# Designing a minibinder for a PIN domain-containing protein from Bacteroidota

Target sequence: MRVFVDANVIISVLNKEYPLFTYSARVLSLCSHPRFMVYASPLSLAIAFYFATKKSGEVRAKQKIARLLDYLKITSIDEGTVLCAAKNPAVHDFEDGMQFYAAHNHACEVIVTENKEDFYFGHIPALNCEEFLRRHVQGKLATL

Starting binder: EAIEYLIAFLKFRLMLFGDEEEELKKFLKKIKEKFGIEFNDTTFTDFLKDLIEKLEGKNGENEENIALIIFLKLDFNFDFDYSFDF

All structures and outcomes here are computed, not measured, with each effect judged by comparing predicted interfaces.

## 1. F12R and F17N

Q: In the starting binder, our first parent, helix 1 sets Phe12 against the target's Val13, Leu28, Ser29, Cys31 and Leu68, and Phe17 against its Val13, Lys16, Phe21 and Lys64. What happens when both become polar?

A: The variant is predicted to bind worse, and cannot be placed reliably on the target. Arginine and asparagine probably suit this largely hydrophobic surface poorly.

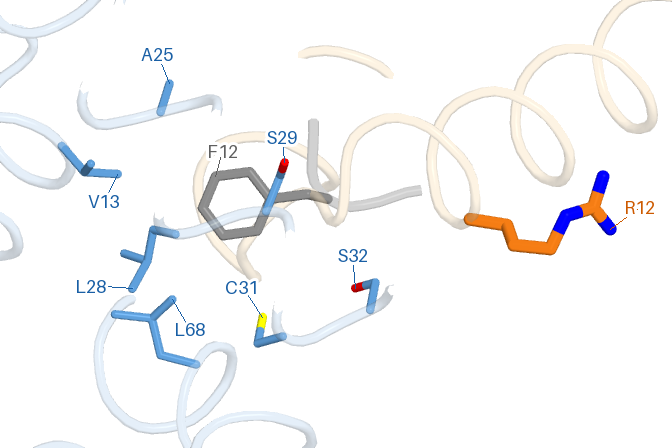
F12R overlaid on the parent's pose near target Val13, Leu28 and Leu68, with the old side chain gray, the new one orange and target residues blue. Dashes in these pictures mark polar contacts in a single prediction; the text counts only contacts that most of the models share.

## 2. A2G, E20Y, L68V and F76Y

Q: Binder Ala2 touches target Leu144, and loop residue Glu20 forms salt bridges with target Lys16 and Arg60. The binder's Leu68 has no steady partner, while its Phe76 grazes target Thr22. How do these substitutions fare?

A: They underperform in silico, leaving the binding mode uncertain. Losing Glu20's charge is one plausible cause, and glycine may also loosen helix 1.

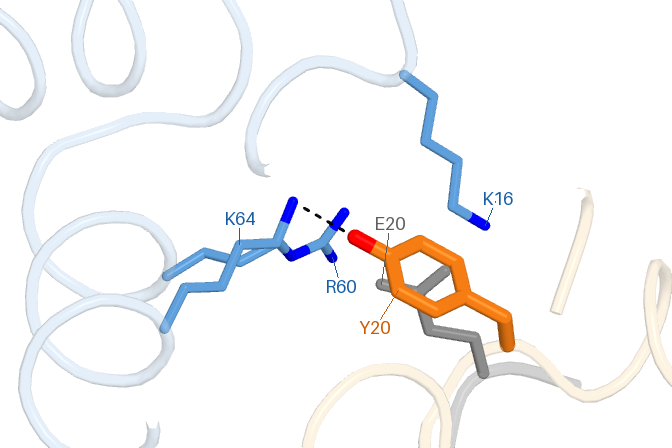
E20Y beside target Lys16, Arg60 and Lys64.

## 3. F12D

Q: What if only binder Phe12, nestled by target Val13, Leu28 and Leu68, becomes aspartate?

A: The modelled interaction gets weaker, and no dependable pose emerges. Changing this position alone is enough, probably because a carboxylate would shed water without finding a compensating partner.

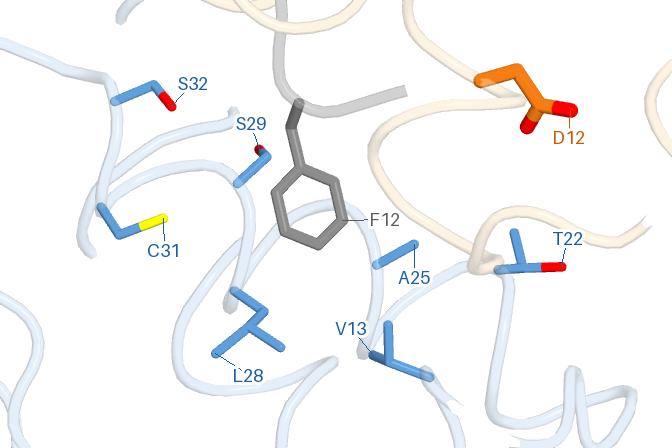
F12D overlaid on the parent's pose near target Val13, Ala25 and Leu28.

## 4. E4Y, A8D, E64P and L68M

Q: Binder Glu4 touches target His33 and pairs with Arg35, while binder Ala8 meets Ser32 and His33. The binder's Glu64 and Leu68, in helix 4, lack steady contacts. What does replacing them do?

A: Predicted binding is about the same, and the parent stays. Asp8 still meets target His33, but the other new residues have no lasting partner. The salt bridge to Arg35 appears dispensable.

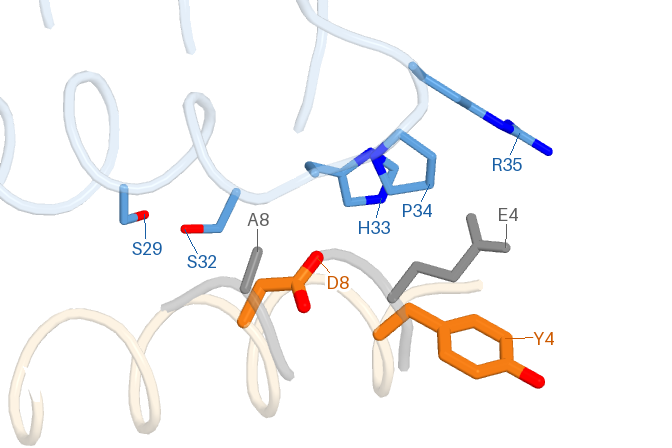
A8D and E4Y near target Ser32, His33 and Arg35.

## 5. I3V, L16F, D75A and F76K

Q: Binder Leu16 lies against target Lys64 and Leu68, with a backbone hydrogen bond to Arg67. Binder Ile3 has no steady contact, and Asp75 and Phe76 only brush target Thr22. How does this variant compare?

A: It is expected to be a weaker binder, with no trustworthy pose. Phenylalanine may crowd Leu16's site, though the other substitutions could contribute.

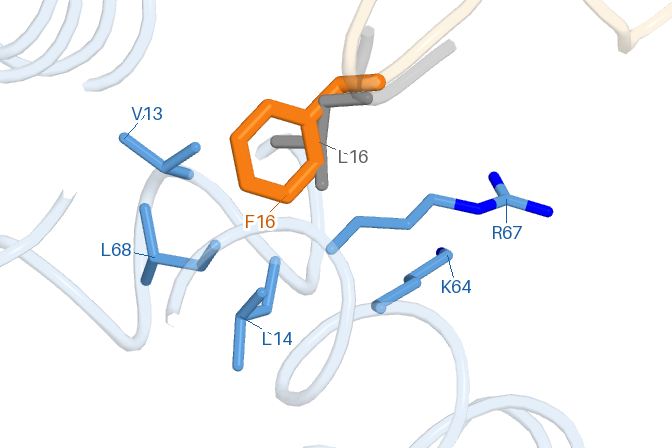
L16F among target Leu14, Lys64, Arg67 and Leu68.

## 6. F12E and F17D

Q: Binder Phe12 and Phe17 both cover target Val13, and Phe17 also reaches Lys16 and Lys64. What is the effect of acids here?

A: The pair is predicted to impair binding, and placement is again unreliable. The nearby lysines apparently cannot make up for lost hydrophobic packing.

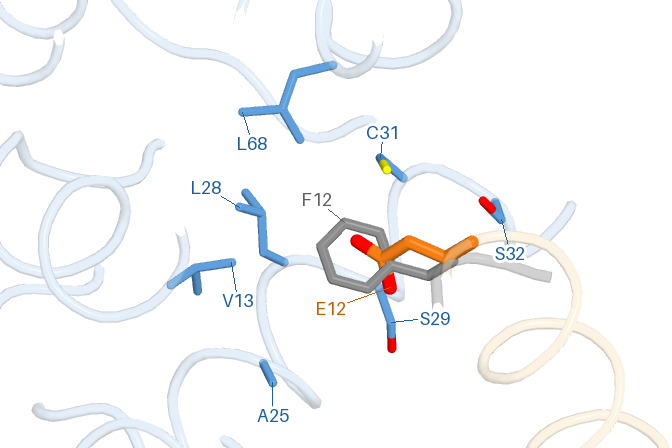
F12E overlaid on the parent's pose near target Val13, Leu28 and Leu68.

## 7. Y5R and E20D

Q: Binder Tyr5 sits among target Leu30, His33, Phe36, Val137 and Leu141, while binder Glu20 pairs with Lys16 and Arg60. What follows from arginine and a shorter acid?

A: This variant underperforms in silico and has no convincing pose. Arginine likely fits the hydrophobic site badly, and aspartate may fall short of its partners.

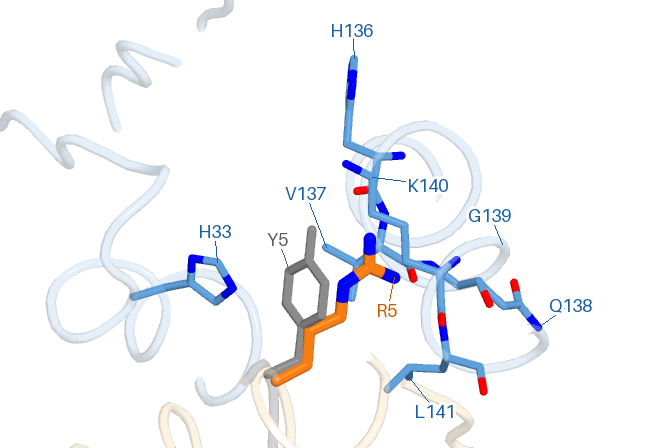
Y5R overlaid on the parent's pose near target His33, Val137 and Leu141.

## 8. E23F and D85L

Q: Binder Glu23, in helix 2, forms a salt bridge with target Lys16, and Asp85 in the binder's tail has no steady contact. What happens when both turn hydrophobic?

A: The variant is predicted to bind better and becomes the parent. Neither new residue touches the target steadily. Instead, binder Glu21 pairs with Lys16 and binder Arg13 meets target Phe21, so the benefit may be indirect.

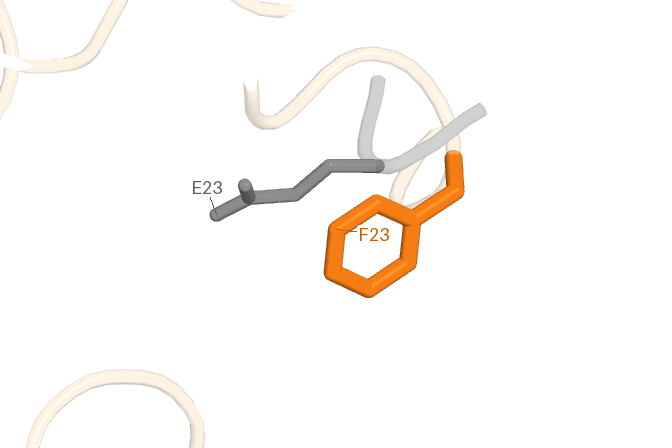
E23F with the parent overlaid on the new pose and no target residue close enough to draw.

## 9. E4Q, F12L, R13I and F86Q

Q: Binder Glu4 contacts target His33 and Arg35, and Phe12 occupies the patch around target Leu28. Binder Arg13 touches target Phe21 but lies near the like-charged Lys16, while binder Phe86 has no steady partner. What do these substitutions do together?

A: The modelled interaction gets much stronger, making this the new parent. The pose shifts: Leu12 rests on target Ala25, Leu28 and Ser29, and binder Phe23 now reaches Lys16 and Phe21. Gln4 and Ile13 make only glancing contact, and Gln86 nothing steady. A smaller hydrophobe at 12 and relief of charge repulsion at 13 may both help, but neither is tested alone.

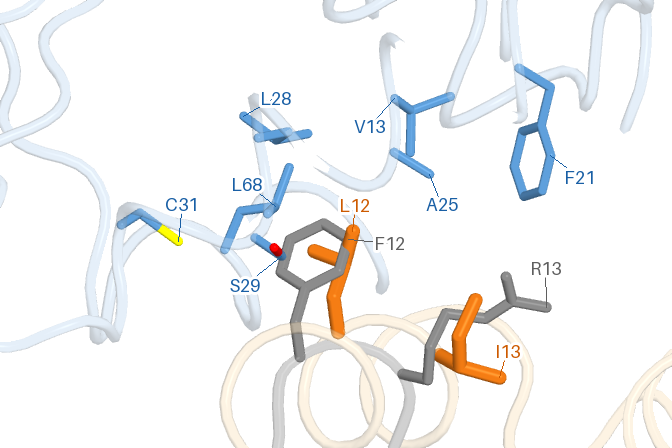
F12L and R13I near target Phe21, Ala25, Leu28 and Ser29.

## 10. F78P

Q: Binder loop residue Phe78 just brushes target Tyr18. What does proline do there?

A: Predicted binding worsens. Pro78 still grazes Tyr18, but binder Ile70 loses its backbone hydrogen bond to target Arg26. Proline may reshape the loop.

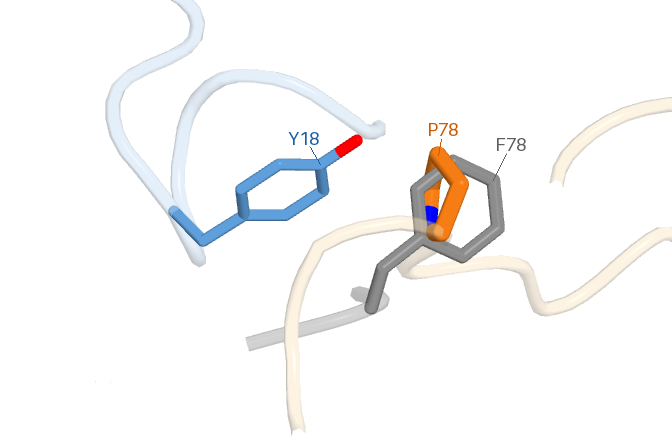
F78P beside target Tyr18.

## 11. Y5R, K11I, D75S and F80Q

Q: Binder Tyr5 fills the site around target Leu30, Phe36 and Val137. Binder Lys11 and Asp75 skim target Ser32 and Thr22 respectively, and Phe80 has no steady partner. How does this combination fare?

A: It is expected to be a far weaker binder. The pose moves, and Arg5 retains only Val137. Ile11 gains target Tyr71 and Ser75 makes a backbone hydrogen bond to Thr22, but these probably cannot offset the lost aromatic packing.

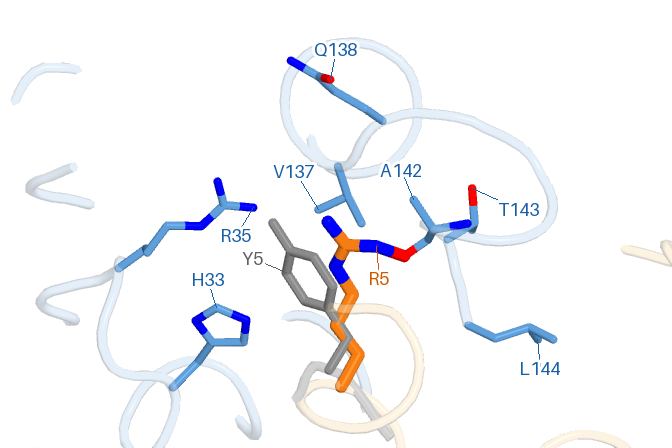
Y5R near target His33, Arg35 and Val137.

## 12. G18Q and L85E

Q: Neither Gly18, just after the binder's first helix, nor Leu85 in its tail contacts the target steadily. What comes of replacing them?

A: The variant underperforms in silico. Gln18 reaches target Arg67, and binder Asp19 switches its salt bridge from Arg60 to Arg67. Glu85 finds no steady partner, while binder Ile70 and Leu72 lose target Arg26 and Leu141. Either substitution could be responsible.

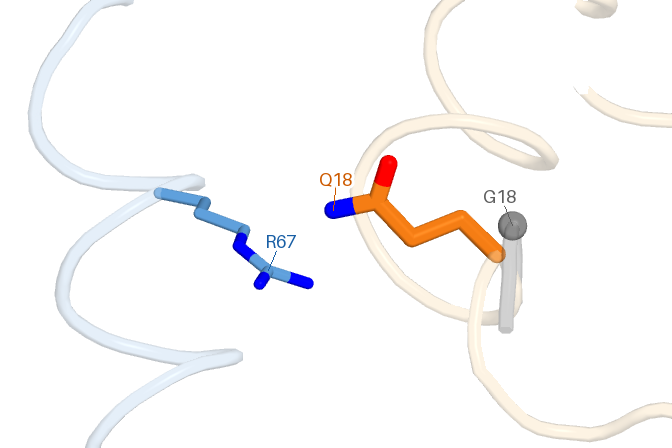
G18Q beside target Arg67.

## 13. E1I and N77P

Q: Binder Glu1 lightly touches target His33, Leu141 and Leu144, and binder Asn77 leans on Tyr18 and Pro19. What do isoleucine and proline bring?

A: They are predicted to impair binding. Ile1 only skims His33, Pro77 loses steady contact, and the bond from binder Ile70 to target Arg26 disappears. Proline may again disturb the loop.

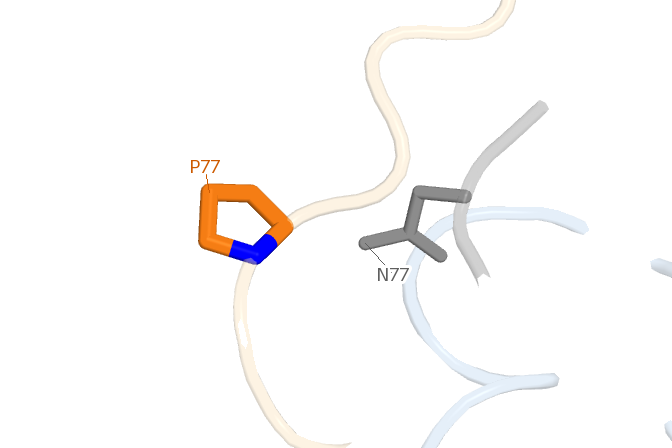
N77P with the parent overlaid on the new pose and no target residue close enough to draw.

## 14. S83D

Q: Ser83, in the binder's tail, has no steady target contact. What does aspartate do here?

A: The variant outperforms the parent in silico and replaces it. Asp83 has no steady partner either, and binder Phe17 and Phe71 lose their contacts with target Lys64 and Leu133. The contacts do not explain the gain.

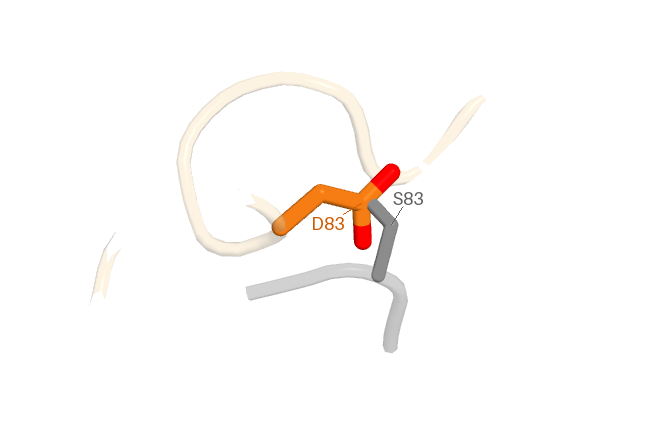
S83D, with no target residue close enough to draw.

## 15. L85E

Q: Binder Leu85 still lacks a steady partner. What happens when glutamate replaces it with no other substitution?

A: The modelled interaction gets much weaker. Glu85 brushes target Lys16 and Lys55, while distant binder residues Ala2 and Tyr5 lose Leu141. The parent gained when Leu85 replaced an acid, alongside E23F, so leucine may support the binder's own structure.

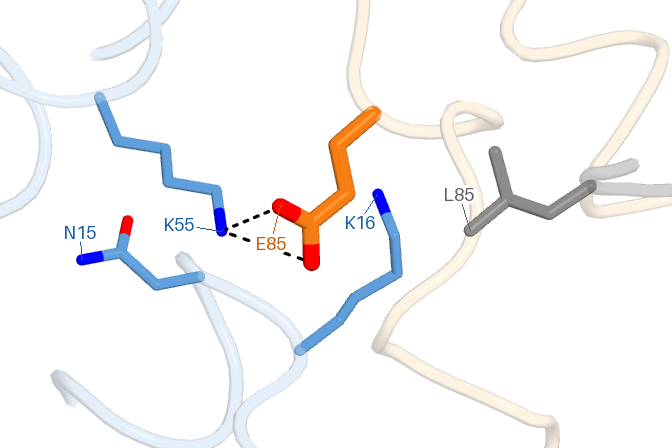
L85E near target Asn15, Lys16 and Lys55, with the parent overlaid on the new pose.

## 16. F84P

Q: The neighboring binder residue Phe84 also makes no lasting target contact. How does proline compare?

A: The variant is predicted to bind far worse. Pro84 has no steady contact either, but binder Phe76 loses its backbone hydrogen bond to target Thr22. The tail may help position that loop.

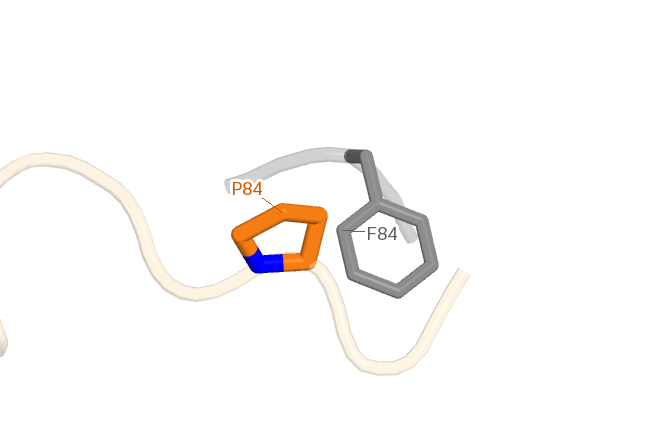
F84P with the parent overlaid on the new pose and no target residue close enough to draw.

## 17. Y5A and N77M

Q: Binder Tyr5 occupies its site by target Leu30 and Phe36. Binder Asn77 now touches Tyr18 and hydrogen-bonds to the backbone of target Pro19 and Thr22. What do alanine and methionine do?

A: A much weaker binder is expected. Ala5 merely grazes target His33, Met77 loses steady contact, and binder Ile70 and Leu74 lose their bonds to Arg26. Alanine likely leaves a gap, and methionine cannot reproduce the amide's hydrogen bonds.

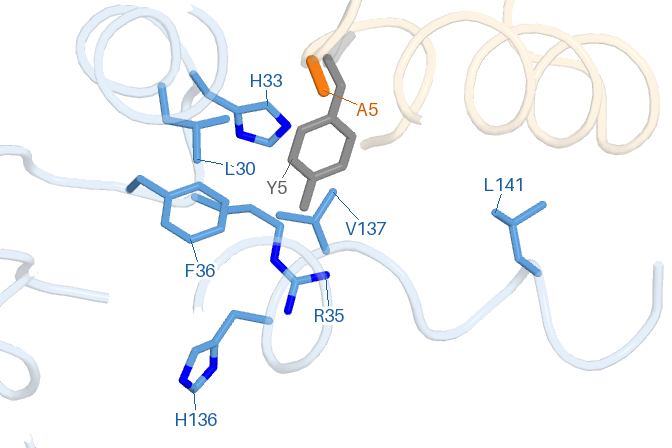
Y5A among target Leu30, His33, Phe36, Val137 and Leu141.

## 18. F23E, F71K, F76Y and N77D

Q: Binder Phe23 covers target Lys16 and Phe21. Binder Phe71 and Phe76 both lie against Arg26, with backbone hydrogen bonds to Arg26 and Thr22 respectively, and Asn77 bonds to Pro19 and Thr22. What if all become more polar?

A: The variant underperforms badly in silico. The pose shifts, and although Glu23 pairs with target Lys16, the other new residues lose steady contact. Lysine may be repelled by Arg26, and aspartate lacks asparagine's hydrogen-bond donor.

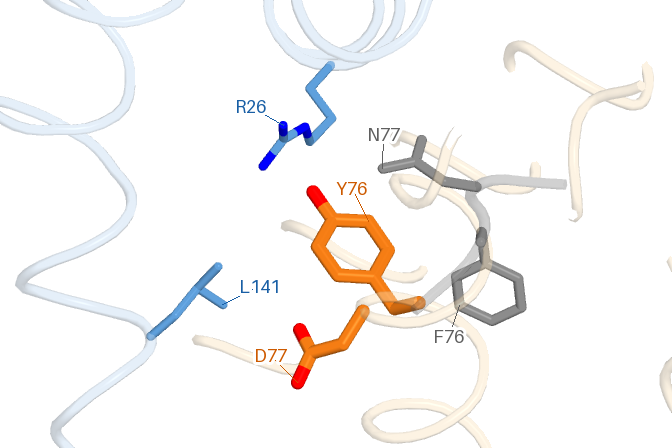
N77D and F76Y with target Arg26 and Leu141, the parent overlaid on the new pose.

## 19. F9Y

Q: Binder Phe9, in helix 1, rests on target Ala25, Arg26 and Ser29. What does an added hydroxyl do?

A: It is predicted to impair binding greatly. Tyr9 keeps Ala25 and Arg26 but loses Ser29, while binder Ile70 and Leu72 lose target Arg26 and Gln138. The site seems too tight or too dry for a hydroxyl.

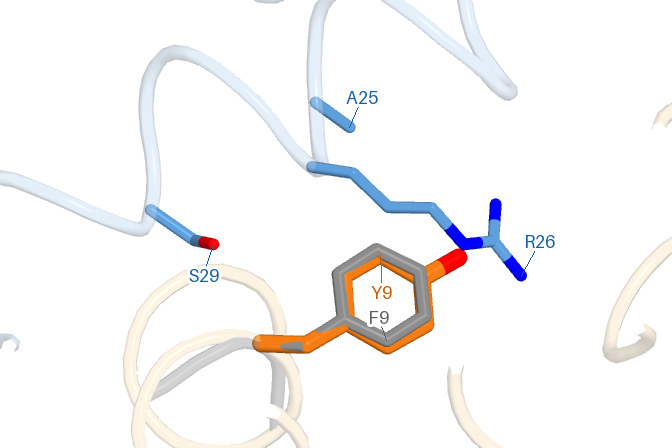
F9Y against target Ala25, Arg26 and Ser29.

## The best design and what the target favors

Variant 14 is best overall, carrying E4Q, F12L, R13I, E23F, S83D, D85L and F86Q. Its interface is confidently modelled, and it is predicted to bind far better than the starting binder.

Final binder: EAIQYLIAFLKLILMLFGDEEEFLKKFLKKIKEKFGIEFNDTTFTDFLKDLIEKLEGKNGENEENIALIIFLKLDFNFDFDYDFLQ

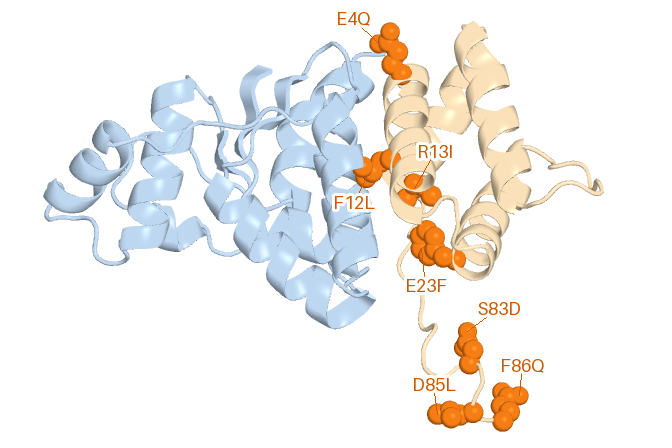
The final complex, with the target pale blue, the binder pale orange and side chains that differ from the start as orange spheres.

The predictions favor a hydrophobic face on binder helix 1: tyrosine at 5 for the site around target Leu30 and Phe36, phenylalanine at 9 beside Ala25, and leucine at 12 against Leu28. Binder Met15, Leu16, Phe17 and Phe23 extend this face toward target Leu68 and Phe21, while binder Asp19 and Glu20 supply acids for the basic patch around Arg60.

Binder helix 4 and the following loop form another contact surface. Leu68, Phe71 and Leu72 cover the target's Val137 to Leu141 stretch, backbone hydrogen bonds hold target Arg26 and Thr22, and Asn77's amide suits the backbone near Pro19. Many of these positions are changed only in groups or not at all, so their individual roles remain inferred.

In the binder's tail, the predictions favor Asp83, Phe84 and Leu85, despite their lack of steady target contacts. They argue against charge at 12, arginine or alanine at 5, a hydroxyl at 9, glutamate at 85, and proline at 78, 84 and probably 77.